# Antibody variants against a NifU N-terminal domain protein

A proline, set in a loop just ahead of a helix, marked the site where this antibody Fv met its target, the NIF system FeS cluster assembly NifU N-terminal domain-containing protein from Bacteria candidate phyla. Every structure and binding effect described here was computed, not measured.

Target: MVYSTVIRDRFRHPRFRGRIPEPQAAFEDVNPLCGDRIRIECRIVNGTLSDARHHGDSCAICAASADMLLEMVVGRATDEAAAVPAAAVIERLEAEIRPTRMRCVTLPISVLHSALSAVKAPPR

Starting design: VH: QVQLQQWGAGLLKPSETLSLTCAVYGGSFSGYYNSWIRQPPGKGLEWIGEIKHSGRTKYNPSLKSRVTMSVDTSKNQFSLKVSSVTAADTAVYFCARIDDVSRAMDVWGKGTTVTVSS VL: QSVLTQPPSASGTPGQRVSISCSGSSSDVGYDPVWWYQQLPGTAPKLLIFSNNQRPSGVPDRFSGSKSGTSASLAISGLRSEDEADYYCAAEGLITAHIVFGTGTKVTVL

Co-folded model of the target and the binder:
């Protein structure tokens, strides 16, 4: 499979890979068809996503998508972060994503949504 | 505060080329997508396409064969051309800015009425 | 195909609540967010709701958005005469990345 330069660079040199000690929100999920696993951990201050990190075992598309997503949303309101369109991430990856691989992009998006939705009445 | 100003010829004959320009004030091109939308008289909104600061474009498939968009980064301007116009191209044409995170059209130009005579 | 269907009209008296539906296929409205635009007569559209339910600065909290599955809804509570306008939903196709506007709803204040 041929990956874009952006996907390769983000997979090899992620900016948001890691963990957050005692995160205020976190979620982990897998793509049951291919076994990609992604966990996202969040720090929230006054309804703003002040920091977020991802880790797991996933393909280059999923890992790069997670990394790009977190770069896009750190510093933004949690409600905005929870609803990033897949099209925004795909445009940043500079790649055509085949329909059969689209879950690689959407998995980190759904994990972030679930993490932020699980926060009990998050501070605003 | 970002504002969009748009201009271009408003009256065309069939087979001519529609040409419109939009200038961005109070903000940067980078990190945004720039779009054109049209609205025929009494009708709804139709997305024509978008262009990135880099010059990368996406077009509505129904118009793709006749549409060209371009940017002039030195002037913070982006332009629309629609070739081989007919009466069906009569509409109000809007430019809009697309936010790169939400994909929302958060700033719009005031519109340019384009009439294609019969 | 990519069709976002809205009722052609909706009406209410001042102070009432009006809701506008926006329906599409699972590939158009499924998990991607929906946007709402307000177009006052003779003017350009204005962003009203983004990311399903987020209001830009300057939009009153009597405007609210929601999404469930392939349906989205805009609600206007405390209807006022200045809310008389056309309202459009929008979505972006996941694969094609083409922006699609809904058919539009004219809101009339009686």
């Amino acid at each position: 499979m041929v990956y874009s330069t952006v996907i390769r660079d983000r997979f090899r040199h992620p900016r948001f890979r890691g963990r957050i000690p005692e995160p205020q929100a976190a979620f982990e999920d897998v793509n049951p068809l291919c076994g990609d696993r992604i966990r996202i951990e969040c720090r929230i201050v006054n309804g703003t996503l002040s920091d977020a990190r991802h880790h797991g075992d996933s393909c280059a598309i999923c890992a790069a998508s997670a990394d790009m997503l977190l770069e896009m949303v750190v510093g933004r309101a949690t409600d905005e972060a929870a609803a990033v369109p897949a099209a925004a991430v795909i445009e940043r990856l500079e790649a055509e994503i085949r329909p059969t691989r689209m879950r690689c992009v959407t998995l980190p998006i759904s994990v972030l949504h679930s993490a932020l939705s699980a926060v009990k009445a998050p501070p605003r | 505060q970002v504002q969009l100003q748009q201009w271009g010829a408003g009256l065309l004959k069939p087979s001519e080329t529609l040409s419109l320009t939009c200038a961005v004030y109070g903000g940067s091109f980078s990190g945004y997508y720039n779009s054109w939308i049209r609205q025929p008289p009494g009708k709804g909104l139709e997305w024509i396409g978008e262009i990135k600061h880099s010059g990368r474009t996406k077009y509505n498939p129904s118009l793709k064969s006749r549409v060209t968009m371009s940017v002039d980064t030195s002037k913070n301007q982006f332009s629309l051309k629609v070739s081989s116009v007919t009466a069906a191209d009569t509409a109000v044409y809007f430019c809009a800015r697309i936010d790169d995170v939400s994909r929302a059209m958060d700033v719009w130009g005031k519109g340019t009425t384009v009439t294609v005579s019969s | 195909q990519s069709v976002l269907t809205q009722p052609p009209s909706a009406s209410g008296t001042p102070g009432q609540r009006v809701s506008i539906s926006c329906s599409g296929s699972s590939s158009d409205v499924g998990y991607d967010p929906v946007w709402w635009y307000q177009q006052l007569p003779g003017t350009a559209p204005k962003l009203l709701i983004f990311s399903n339910n987020q209001r830009p600065s300057g939009v009153p909290d009597r405007f609210s958005g929601s999404k469930s599955g392939t349906s989205a809804s805009l609600a206007i509570s405390g209807l006022r005469s200045e809310d008389e306008a056309d309202y459009y939903c929008a979505a972006e196709g996941l694969i094609t990345a083409h922006i699609v506007f809904g058919t539009g709803t004219k809101v009339t204040v009686l």

Numbering ran sequentially along each chain, not by an antibody scheme. Each round was compared with the parent, the best design up to that point.

## Round 1: heavy-chain R103M

Heavy-chain R103M ranked worse than the starting design. This CDR-H3 arginine had rested against target P85 and A88, whereas the methionine variant could not be placed reliably. Methionine is also long and flexible, so reach alone was probably insufficient.

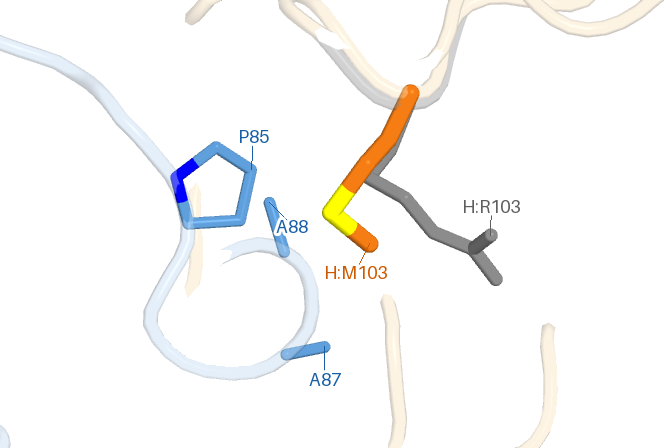
Heavy-chain R103M overlaid on the parent's pose, with the old side chain gray, the new one orange, and target P85, A87 and A88 blue. Each close-up shows one of several predicted models, with close polar atoms joined by dashes; the text follows the consensus of the predictions, so the two can differ.

## Round 2: heavy-chain Y33N

Heavy-chain Y33N lowered predicted affinity. The CDR-H1 tyrosine had lain against E91 on a target helix. The variant's orientation was uncertain, but asparagine may have been too small to replace the ring.

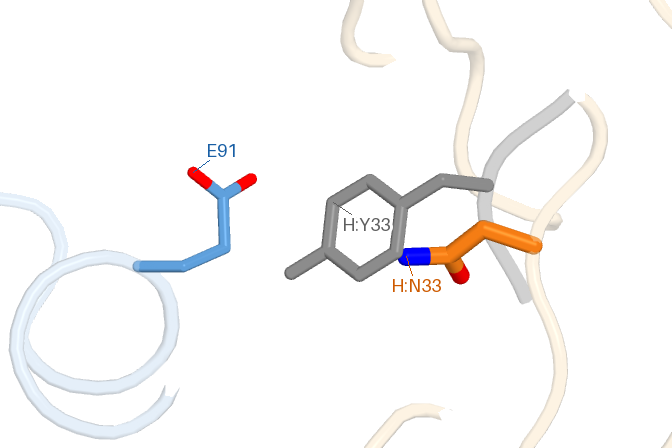
Heavy-chain Y33N beside target E91.

## Round 3: light-chain D32L

With light-chain D32L, predicted binding was weaker. The CDR-L1 aspartate had contacted target P85 and hydrogen-bonded to the backbone of target A86. A leucine side chain cannot form that bond, which may explain why no dependable complex emerged.

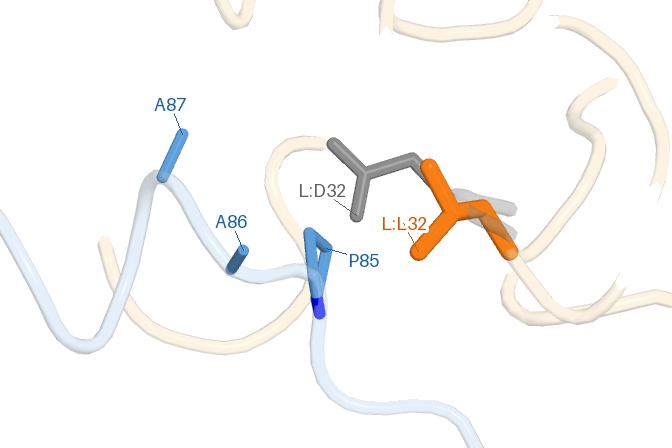
Light-chain D32L with target P85, A86 and A87.

## Round 4: heavy-chain R56H

Heavy-chain R56H ranked worse. The CDR-H2 arginine had only grazed target E91, and the variant's placement was unresolved, so the contacts did not explain the result.

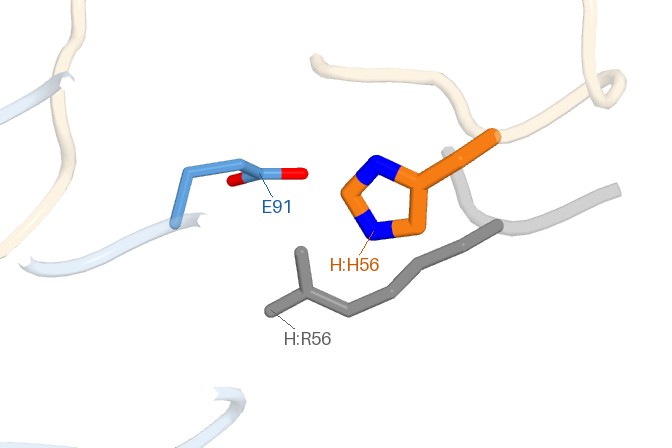
Heavy-chain R56H near target E91.

## Round 5: heavy-chain V101S and light-chain F50Y

Together, heavy-chain V101S and light-chain F50Y weakened predicted binding. The CDR-H3 valine had leaned on target R76, while the framework phenylalanine just reached target E80. No trustworthy arrangement was found for the variant. Both mutations added polarity, possibly unwelcome here, but their effects could not be separated.

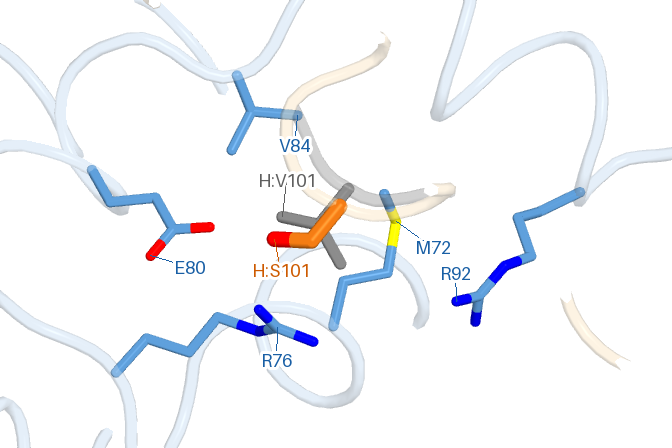
Heavy-chain V101S overlaid on the parent's pose, with target M72, R76 and E80.

## Round 6: light-chain S51R

Predicted affinity fell with light-chain S51R. The CDR-L2 serine had made only marginal contact with target A83. The new geometry was uncertain, though a long, charged arginine might have crowded this target loop.

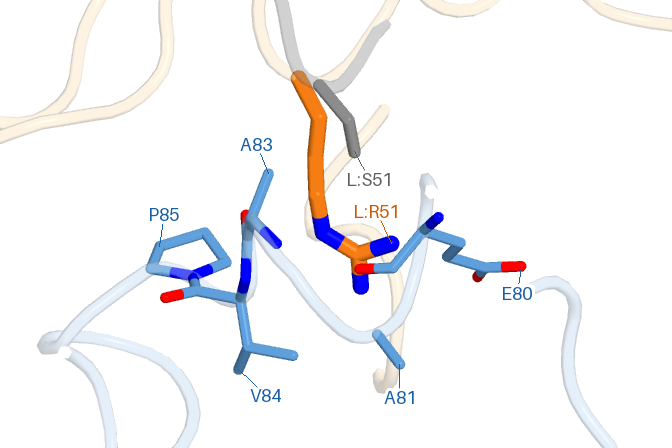
Light-chain S51R superposed on the parent's pose, near target E80, A83 and P85.

## Round 7: heavy-chain V101L

Heavy-chain V101L ranked below the parent. Valine had met target R76, but the leucine variant had no well-defined fit. Since both residues are hydrophobic, size or branching probably mattered.

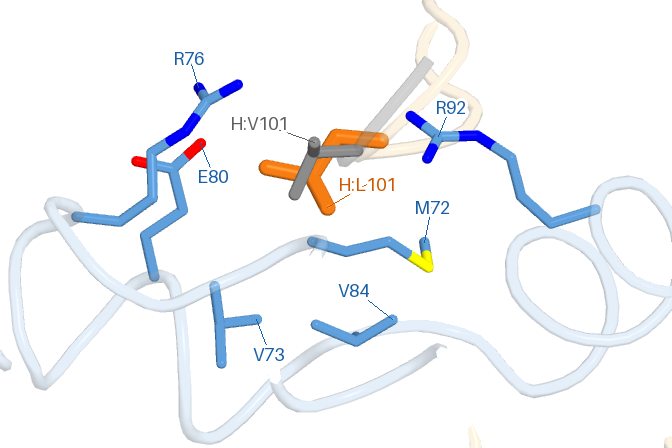
Heavy-chain V101L among target M72, V73, R76 and E80.

## Round 8: heavy-chain Y33E

Heavy-chain Y33E gave weaker predicted binding. Tyrosine's ring had touched target E91, and the variant could not be positioned with confidence. Glutamate might repel that acid, but losing the ring was the simpler inference, as it also fitted round 2.

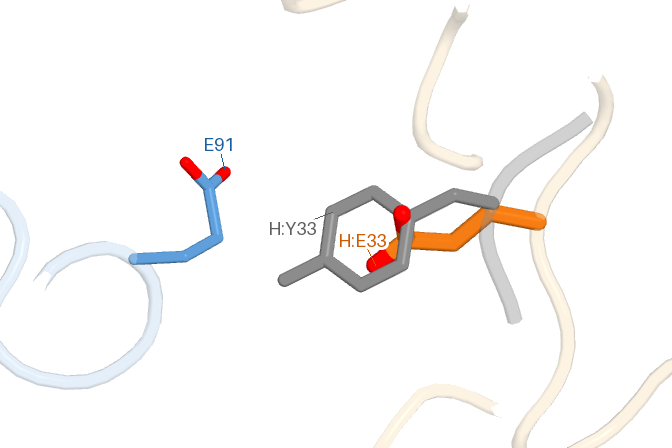
Heavy-chain Y33E overlaid on the parent's pose beside target E91.

## Round 9: heavy-chain S102D

Heavy-chain S102D lowered predicted affinity, leaving the starting design as the parent. The CDR-H3 serine had brushed target E80 and P85. The variant yielded no reliable structure, but with heavy-chain D99 already near target E80, another acid plausibly added repulsion.

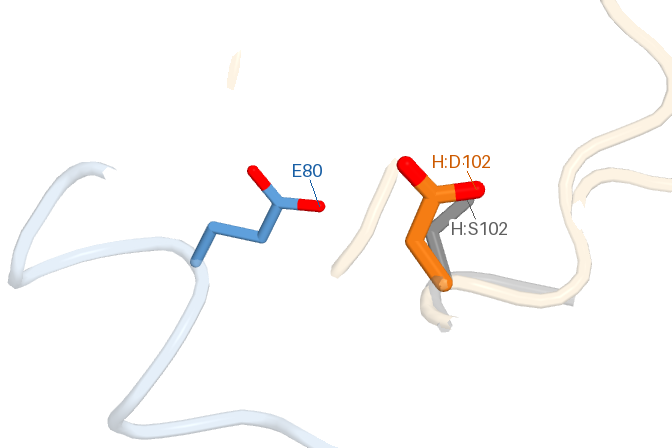
Heavy-chain S102D superposed on the parent's pose near target E80.

## Round 10: light-chain Q54Y

Light-chain Q54Y ranked far better and was carried forward. The CDR-L2 glutamine had touched and hydrogen-bonded to target D79. Tyrosine gave up the bond but lay across both D79 and A83 of the target, suggesting that broad aromatic coverage was worth more here.

Elsewhere, light-chain S51 settled against target A83, light-chain L94 reached target A87, and heavy-chain D99 no longer sat close to the like-charged target E80.

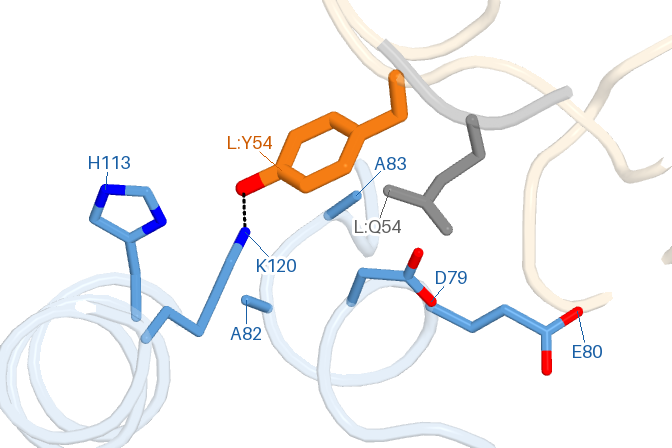
Light-chain Q54Y with target D79, A82 and A83.

## Round 11: light-chain L94W and I95L

Predicted binding was far weaker with light-chain L94W and I95L, and neither was kept. In CDR-L3, the leucine had contacted target A86, A87 and M102, and the isoleucine target P99. The variant's fit was undetermined. Tryptophan may have been too bulky for this nonpolar patch, although either mutation could have been responsible.

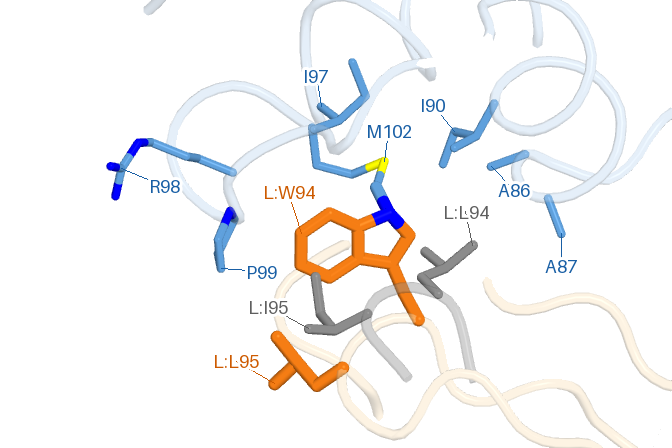
Light-chain L94W and I95L with target A86, A87, P99 and M102.

## Round 12: heavy-chain S102T and light-chain P33N

Heavy-chain S102T with light-chain P33N raised predicted affinity, and both joined the parent. Where serine had skimmed target P85, threonine rested against target E80. In CDR-L1, asparagine preserved proline's contact with target P85.

Heavy-chain D99 and D100 also gained salt bridges to target R76, and heavy-chain V101 met target M72. Threonine adds a methyl group without the charge introduced in round 9, and may have helped seat CDR-H3, but neither mutation was tested alone.

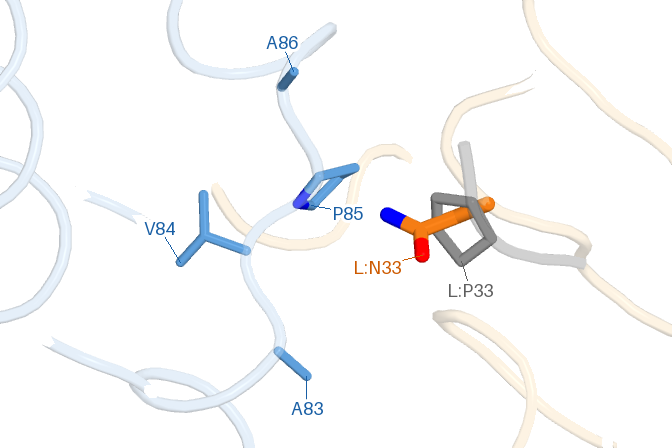
Light-chain P33N beside target A83, V84, P85 and A86.

## Round 13: light-chain D32R

Light-chain D32R ranked far worse and was dropped. Aspartate had contacted target P85 and A86, hydrogen-bonding to the latter's backbone, while the arginine variant found no credible placement. Backbone NH groups at the start of a helix favor an acceptor, which neither arginine nor the leucine of round 3 offers in its side chain. That probably explained both results.

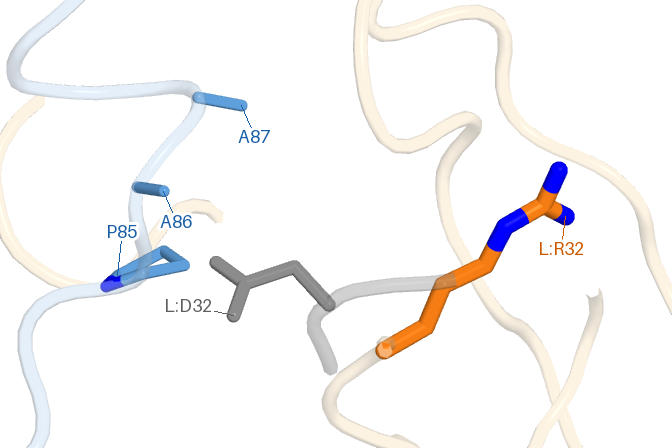
Light-chain D32R near target P85, A86 and A87.

## Round 14: heavy-chain R103N and light-chain L94W

Combining heavy-chain R103N with light-chain L94W gave far lower predicted affinity, so the parent stood. Arginine had lain along target P85 and A88, and leucine against target M102. The new contacts could not be established. Removing this arginine and introducing this tryptophan had each featured in an earlier loss, so both may have contributed.

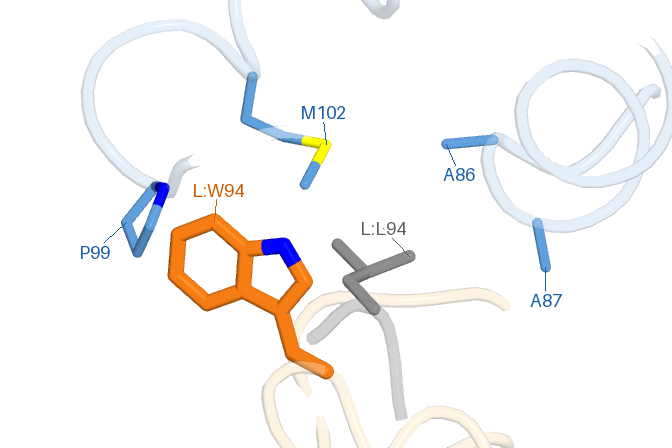
Light-chain L94W overlaid on the parent's pose, with target A86, A87, P99 and M102.

## Round 15: light-chain S51G

Light-chain S51G made predicted binding far stronger and was retained. Serine had pressed against target A83 and hydrogen-bonded to its backbone, whereas glycine hardly reached it.

New hydrogen bonds appeared elsewhere, linking light-chain N33 to the target A83 backbone, light-chain D32 to the target A87 backbone, and heavy-chain Y33 to target E91. Heavy-chain D100 lost its bridge to target R76, and light-chain I95 left target P99. Removing the side chain may have let neighboring loops settle more favorably, consistent with the poorer ranking of bulky arginine in round 6.

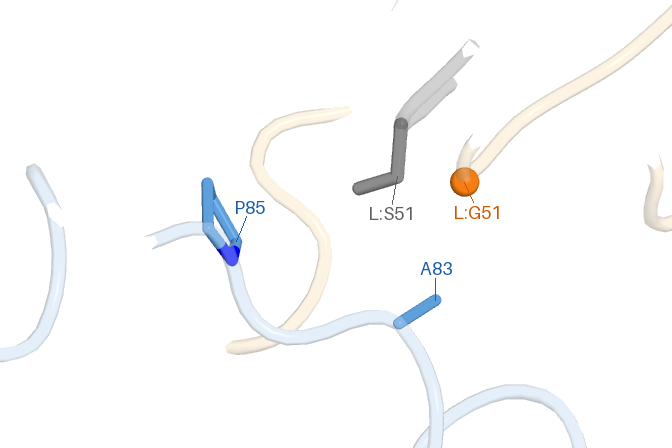
Light-chain S51G with target A83 and P85.

## Final design

The best design overall carried heavy-chain S102T and light-chain P33N, S51G and Q54Y. It ranked far better than the start, and its interface was predicted with confidence.

Final sequence: VH: QVQLQQWGAGLLKPSETLSLTCAVYGGSFSGYYNSWIRQPPGKGLEWIGEIKHSGRTKYNPSLKSRVTMSVDTSKNQFSLKVSSVTAADTAVYFCARIDDVTRAMDVWGKGTTVTVSS VL: QSVLTQPPSASGTPGQRVSISCSGSSSDVGYDNVWWYQQLPGTAPKLLIFGNNYRPSGVPDRFSGSKSGTSASLAISGLRSEDEADYYCAAEGLITAHIVFGTGTKVTVL

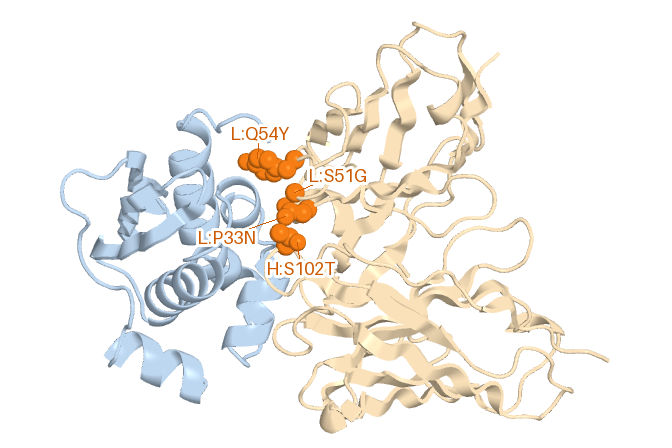
The whole final complex, with the target pale blue, the binder pale orange, and side chains differing from the start as orange spheres.

## What the predictions favored

Around target P85, the predictions favored close packing combined with backbone hydrogen bonds. Heavy-chain R103 and light-chain W35 lay against the proline, while light-chain D32 and N33 bonded to the target backbone on either side.

Near target D79 to A83, they favored an aromatic ring at light-chain 54 and glycine at light-chain 51. Compact, branched residues suited heavy-chain 101 and 102, and light-chain L94 covered the nonpolar target residues A86, I90 and M102. Heavy-chain Y33 and K58 engaged target E91, while heavy-chain D99 and D100 paired with target R76 and R92, respectively. Those salt bridges were never tested directly, and heavy-chain D99 ended up close to target E80 again.

The predictions argued against removing the heavy-chain Y33 ring, the heavy-chain arginines at 56 and 103, or the light-chain D32 carboxylate. They also disfavored leucine at heavy-chain 101, an acid at heavy-chain 102 and arginine at light-chain 51. Tryptophan at light-chain 94 looked worth avoiding too, though it was tested only alongside other mutations.